Substitutions in an antibody Fv against an Actinomycetes multi-ubiquitin domain-containing protein

The target is a multi-ubiquitin domain-containing protein from Actinomycetes, modelled with this sequence: MSDSEKRKLIHFTIDGKQYTTRDDDQEAASLLRLAGIDPIQYDLARRKKDGETKTIKDDKIVEIKDGDVFFTVRQNATVG

The starting Fv, with VH and VL each numbered sequentially, is: VH: QITLKESGPTLVKPTQTLTLTCTFSGFPPRKRGGPVSWIRQPPGKALEWLASIYSDDYKFYNPSLKSRLTVTKDTSKNQVVLTMTNMDPVDTATYYCARESHKDSEYWGQGTLVTVSS VL: DIQMTQSPSSLSTSVGDRVTITCRASQDIGYDFAWYQQKPGKAPKLLIYDADNLASGVASRFSGSGSGTDFTFTISSLQPEDVATYFCQQKDIDTMTFGQGTKLEIK

Backbone model:
Amino acid sequence: MSDSEKRKLIHFTIDGKQYTTRDDDQEAASLLRLAGIDPIQYDLARRKKDGETKTIKDDKIVEIKDGDVFFTVRQNATVG
Amino acid sequence: QITLKESGPTLVKPTQTLTLTCTFSGFPPRKRGGPVSWIRQPPGKALEWLASIYSDDYKFYNPSLKSRLTVTKDTSKNQVVLTMTNMDPVDTATYYCARESHKDSEYWGQGTLVTVSS
Amino acid sequence: DIQMTQSPSSLSTSVGDRVTITCRASQDIGYDFAWYQQKPGKAPKLLIYDADNLASGVASRFSGSGSGTDFTFTISSLQPEDVATYFCQQKDIDTMTFGQGTKLEIK
Repeated sequence: MSDSEKRKLIHFTIDGKQYTTRDDDQEAASLLRLAGIDPIQYDLARRKKDGETKTIKDDKIVEIKDGDVFFTVRQNATVG
Repeated sequence: QITLKESGPTLVKPTQTLTLTCTFSGFPPRKRGGPVSWIRQPPGKALEWLASIYSDDYKFYNPSLKSRLTVTKDTSKNQVVLTMTNMDPVDTATYYCARESHKDSEYWGQGTLVTVSS
Repeated sequence: DIQMTQSPSSLSTSVGDRVTITCRASQDIGYDFAWYQQKPGKAPKLLIYDADNLASGVASRFSGSGSGTDFTFTISSLQPEDVATYFCQQKDIDTMTFGQGTKLEIK
């Protein structure tokens, strides 16, 4: 049973814009749609603390942590 | 520890509407993401995808069946519901729900056989 | 629509033998590909995802390879418990297509 009222509000960014959620377990495609980005054309990427970015396939589950920084990357582009 | 179970009628008459419910349990409080899909398998035949629903309520349907299918979810009950209209004997199949999970896992229900006959 | 053509349709071999099953997609699907095992009366079980990654808890004798249109599934040394039907799957955000399966039996 999911109960979003019981969970801490989590803050994160996508392409520099601020978002919040109580549902920390979402698909990359769902986060892209939240940001208004087409998951057919773009992938979500997460910035690690060391500065590296990791692209996440659209249907994969993202475990969102408070303070996470995400980017959007056009598919078929050369990524890092 | 994640389990899924399909429930609903096992015998349906032609033209009736089938409603199936997938109930999930065993999820840790913070591990409830992942798309939920409905897949069927006619006896002795290949698996056929029907519909999927994402955590943001976005839905995808098999184009050949889209006019007959509706998938919805009720997060408070840990359920996903499939409705399929105008059932026909060719729709006789075992119906499964499945959900992706973290860490290279995918969970399937045991399946429920639905027979469509006069 | 993407079609998945699986070969062979059935296979009978001995415990300890190497088993190879192939699957061909009607168009380039990159690595959007998986292998499943299904025993009679049971739900499918994911073995290989993204063409060559072993799913959690799956024995190391199972492996997959390929990309684009041609994919291969291998059991390095067949065990009695591997008697099942194996099938391939193309899966993307908006589509999912399954092969028709390969029935694996022991002589």

Every structure and effect described here is computed, and none rests on a binding measurement.

Round 1 makes the substitution VH F60Y in CDR-H2, where the phenylalanine only grazes target R33. The change is predicted to be beneficial, and the variant becomes the parent, the design on which further substitutions are made and judged. The tyrosine hydrogen bonds to target R33 and packs against target I40. Its hydroxyl probably turns a marginal contact into a useful polar one, outweighing the loss of a backbone hydrogen bond from VH G33 to target D25.

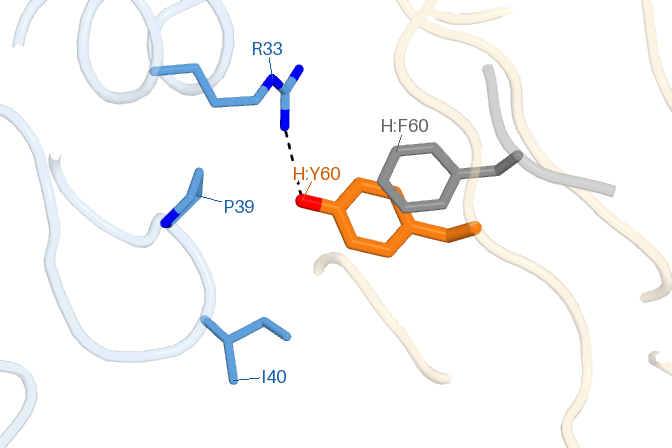
VH F60Y, with the old side chain in gray, the new one in orange, and target R33, P39 and I40 in blue. Only one of the repeated predictions is pictured each time, with dashes for its possible hydrogen bonds; the text follows the consensus of the predictions, so the two can differ.

Round 2 tests VL I93T in CDR-L3, replacing an isoleucine that lies against target P39, I40 and D58. The predicted effect is neutral, so the parent is unchanged. Threonine stays against target D58 and hydrogen bonds to it, but no longer reaches P39 or I40. The polar gain appears to roughly offset the lost nonpolar contact.

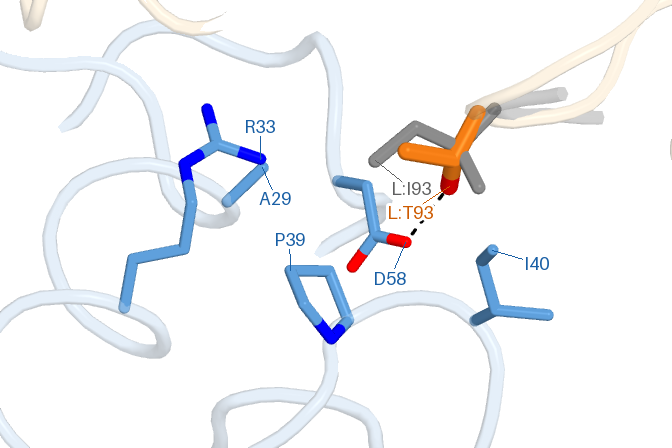
VL I93T beside target A29, R33, P39, I40 and D58.

In round 3, VH E100L replaces a CDR-H3 glutamate that forms a salt bridge with target K60 but also sits near the like charge of target D59. Computed binding goes down, and the glutamate stays. Leucine finds no stable contact with the target, and the links from VH K31 to target E63, VH H102 to target D25, and the packing of VL D50 against target K57 are lost. Any relief from repulsion seems too small to pay for these losses.

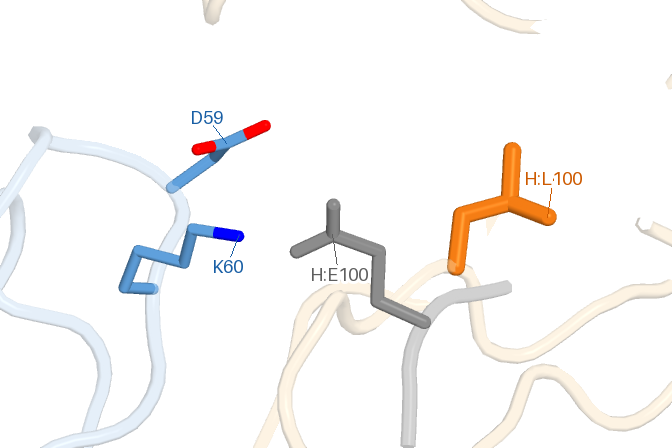
VH E100L with target D59 and K60.

Round 4 introduces VH D56S in CDR-H2. The aspartate rests against target S30, hydrogen bonds to it and forms a salt bridge with target R33, both helical residues. The substitution is predicted to be strongly deleterious and is not kept. The variant cannot be placed reliably on the target, so its contacts are unknown. Serine is shorter and uncharged, which makes loss of the salt bridge a likely cause.

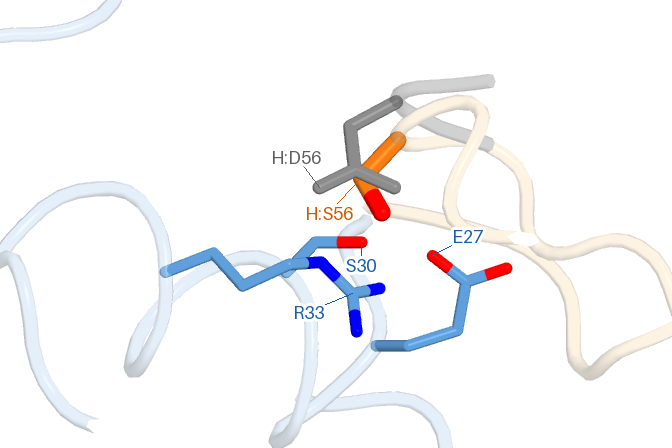
VH D56S laid onto the parent's pose, with target E27, S30 and R33.

Round 5 exchanges the same aspartate, the partner of target S30 and R33, for an aromatic residue in VH D56Y. Computed binding goes down sharply, and the parent keeps D56. Here too the modelled complex is too uncertain to read. Since a small and a large neutral side chain both fare badly, the position probably needs a compact, negatively charged group.

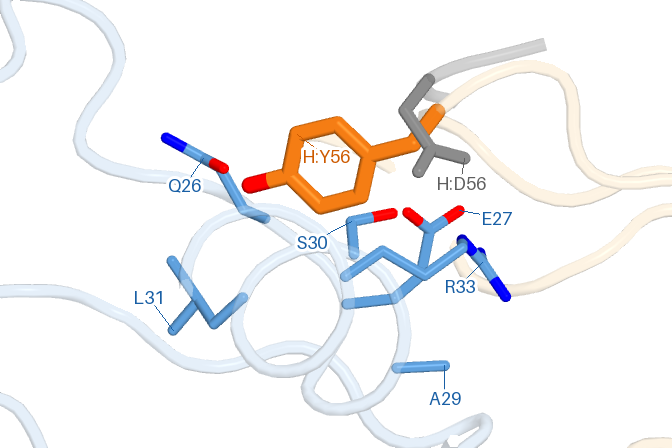
VH D56Y laid onto the parent's pose, with target Q26, E27, A29, S30, L31 and R33.

Round 6 makes VL M96K in CDR-L3, where the methionine has no consistent contact with the target. Computed binding goes up, and this variant becomes the parent. The lysine forms a salt bridge with target D59, while VL K91 gives up its own. VH Y54 gains a hydrogen bond to the same aspartate, and the backbones of VH G33 and G34 bond to target D25 and E27, respectively. A positive charge at this position may serve target D59 better and help the neighboring VH loops settle.

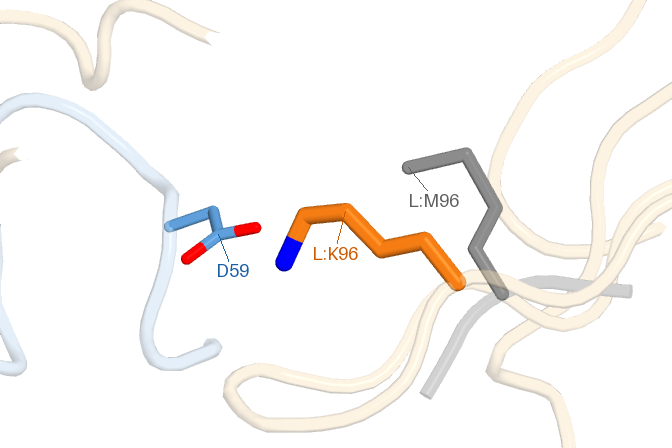
VL M96K next to target D59.

Round 7 examines VH G33K in CDR-H1, at a glycine whose backbone hydrogen bonds to target D25. The prediction is strongly deleterious, and glycine is retained. The lysine only brushes target D25 and I61. VH R32 and H102 also lose their hydrogen bonds to target D25, and VH P35 comes away from target E27. Although the nearby surface is acidic, the loop probably cannot accommodate a long side chain while lying close to the target strand.

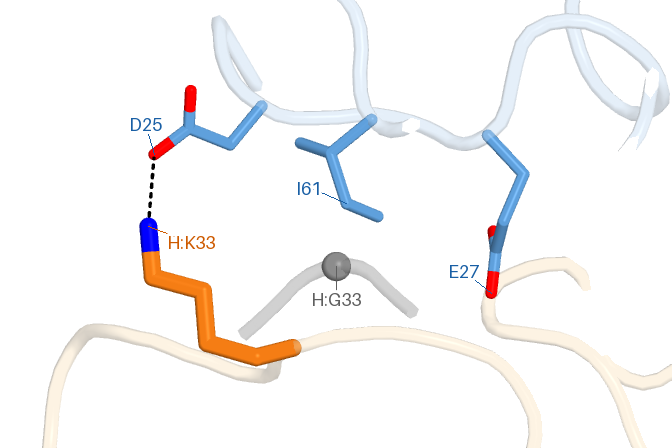
VH G33K with target D25, E27 and I61.

In round 8, VH Y58Q replaces a CDR-H2 tyrosine that packs against target R33. Computed binding goes down by a wide margin, leaving the parent as it was. No dependable pose emerges for the variant. A plausible explanation is that the flat ring offers the arginine a broad surface that a flexible amide cannot supply.

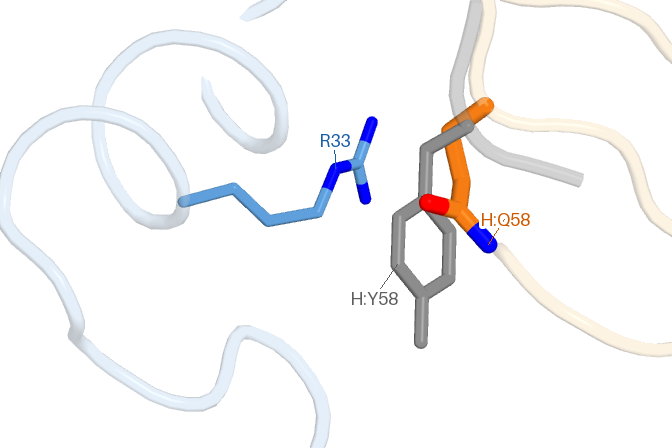
VH Y58Q beside target R33.

Round 9 tests VH K31S in CDR-H1, where the lysine of the current parent makes only light contact with target D25 and E63. This substitution is predicted to be deleterious and is dropped. Serine just reaches target D25. VH R32 gains packing and a salt bridge with target D23, but the backbone bonds of VH G33 and G34 to target D25 and E27 disappear. The loop may shift unfavorably once it lacks a long, positive side chain near target E63.

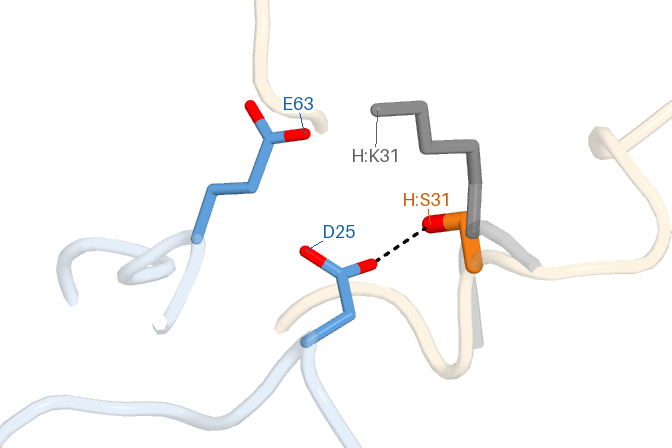
VH K31S with target D25 and E63.

Round 10 returns to the tyrosine lying against target R33, this time with VH Y58E. The change is predicted to be strongly deleterious, so tyrosine remains. The variant's placement is too uncertain to assign contacts. Glutamate could in principle pair with arginine, but its result resembles that of glutamine, suggesting that the aromatic surface matters more here than charge.

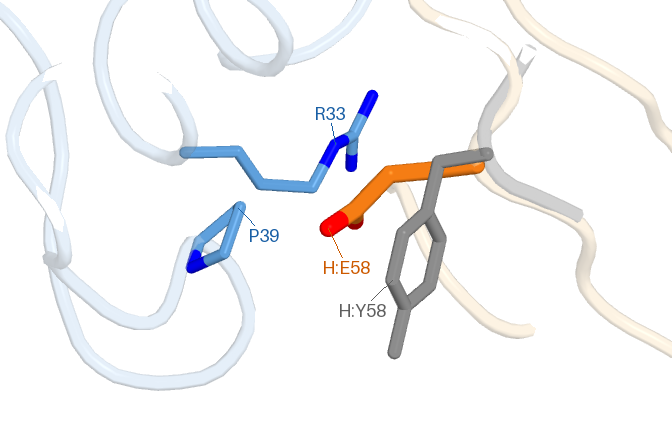
VH Y58E laid onto the parent's pose, with target R33 and P39.

Round 11 makes VH S101G in CDR-H3, where the serine is in faint contact with target I61. The substitution is predicted to be beneficial and is carried into the parent. Glycine touches target I61 just as lightly, so the contacts do not explain the gain. Its greater backbone freedom may let the loop adopt a less strained shape.

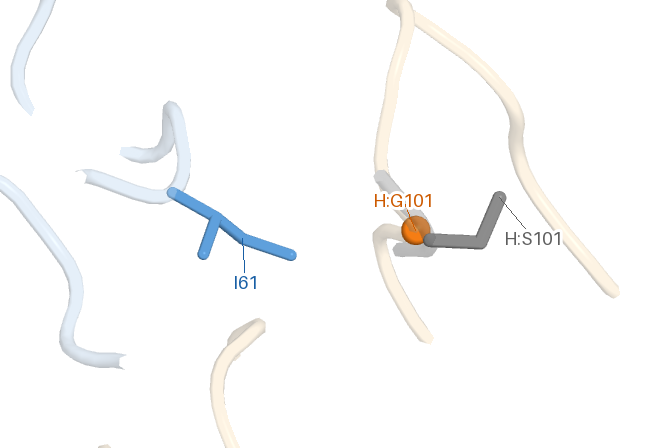
VH S101G next to target I61.

In round 12, VH Y60E replaces the tyrosine introduced in round 1, which hydrogen bonds to target R33. Computed binding goes down steeply, and the tyrosine is kept. Glutamate makes no lasting target contact, VH R30 stops packing against target R7, and VL K96 loses its salt bridge with target D59. Together with the phenylalanine comparison, this suggests that the site needs a polar tip held at the full reach of an aromatic ring.

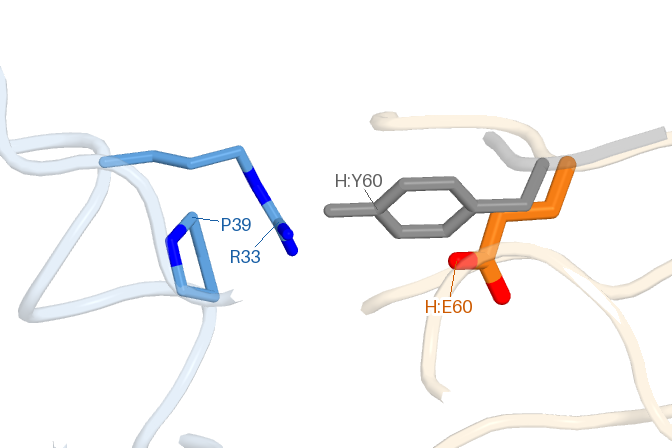
VH Y60E with target R33 and P39.

Round 13 adds a methyl group through VH G101A, at the glycine that skims target I61. The predicted effect is deleterious, and the parent stands. Alanine makes the same slight contact, but neighboring VH E100 loses its salt bridge with target K60 and lies near target D59. With both serine and alanine ranking below glycine, even a small side chain probably restricts the conformation of this loop.

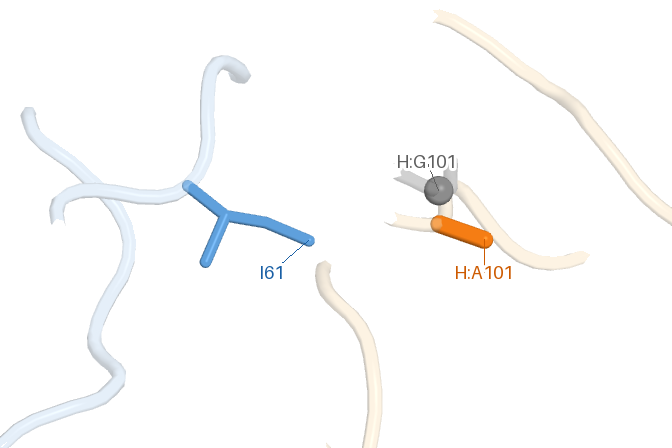
VH G101A beside target I61.

Round 14 tests VL D32N in CDR-L1, at an aspartate that forms a salt bridge with target K57. It is predicted to be strongly deleterious and is not adopted. The model gives no trustworthy arrangement of the complex. Because asparagine is close to aspartate in size and shape, the missing negative charge is the most likely cause.

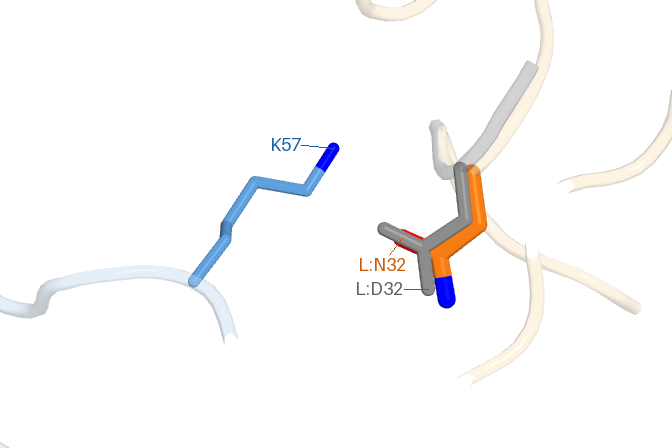
VL D32N laid onto the parent's pose, with target K57.

Round 15 makes VH K31N. In the present parent, this lysine packs against target D25 and forms a salt bridge with target E63. Computed binding goes down, so lysine stays. Asparagine only grazes target D25, and a new hydrogen bond from VH H102 to target E63 apparently does not compensate. As with serine, a short neutral side chain seems to lack the reach and charge suited to this acidic patch.

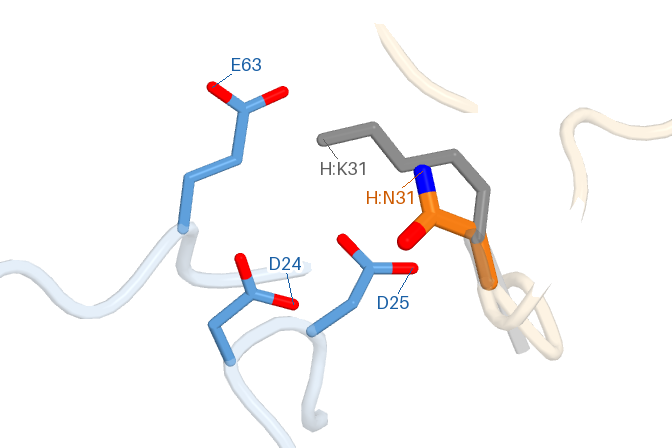
VH K31N with target D24, D25 and E63.

In round 16, VH H102R replaces a CDR-H3 histidine that hydrogen bonds to target D25 and rests on target I61. The substitution is predicted to be deleterious, and histidine is retained. Arginine keeps the contact with target I61 and forms salt bridges with target D25 and E63, while VH Y54 loses its packing against target R33. These mostly favorable contacts do not readily explain the result. The cost of confining and desolvating a larger charged side chain may exceed what its salt bridges return.

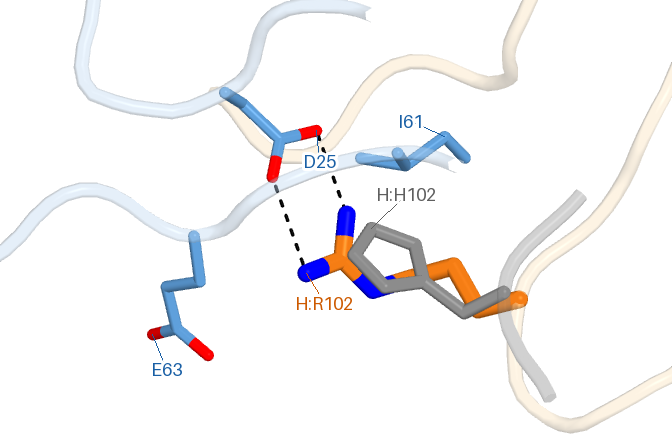
VH H102R among target D25, I61 and E63.

Round 17 introduces VL I93F at the isoleucine that packs against target P39, I40 and D58. Computed binding goes down greatly, and the parent is kept. Phenylalanine retains these partners and adds target A29, but VH Y54 no longer packs against target R33. Given that the smaller threonine is tolerated, the ring probably crowds this part of the interface.

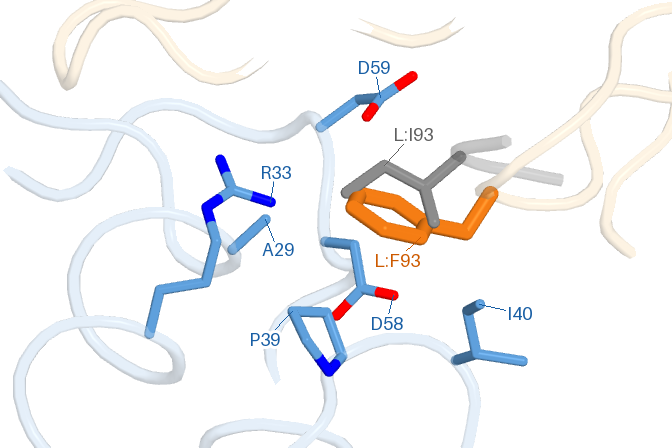
VL I93F with target A29, R33, P39, I40, D58 and D59.

The best design of the series carries VH F60Y, VH S101G and VL M96K. Its computed binding is far better than that of the starting Fv, and its interface is predicted with confidence.

Its sequence is: VH: QITLKESGPTLVKPTQTLTLTCTFSGFPPRKRGGPVSWIRQPPGKALEWLASIYSDDYKYYNPSLKSRLTVTKDTSKNQVVLTMTNMDPVDTATYYCAREGHKDSEYWGQGTLVTVSS VL: DIQMTQSPSSLSTSVGDRVTITCRASQDIGYDFAWYQQKPGKAPKLLIYDADNLASGVASRFSGSGSGTDFTFTISSLQPEDVATYFCQQKDIDTKTFGQGTKLEIK

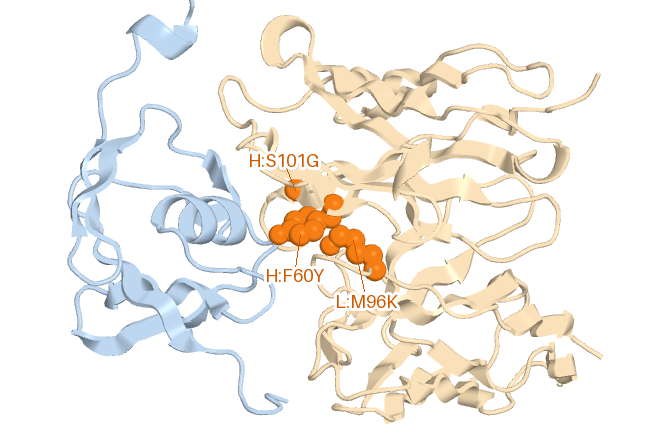
The whole final complex, with the target in pale blue, the binder in pale orange, and the side chains that differ from the start as orange spheres.

The predictions favor a binder that surrounds target R33 with complementary CDR-H2 side chains: aspartate at VH 56 for charge, an aromatic ring at VH 58 for packing, and tyrosine at VH 60 for a hydrogen bond, with VH Y54 packed alongside. They also favor matched charges elsewhere. Acidic VL D32 and D50 meet target K57, VH E100 meets target K60, and lysines at VL 96 and VH 31 meet target D59 and E63, respectively.

Fit appears to matter as well. Glycine is preferred at VH 33, where the backbone bonds to target D25, and at VH 101. Histidine is preferred to arginine at VH 102, and VL 93 suits a modest branched residue such as isoleucine or threonine. The predictions argue against neutralizing the paired charges, trading the tyrosines at VH 58 and 60 for glutamate, or adding bulk at the close-fitting positions, even when a larger side chain offers more contacts.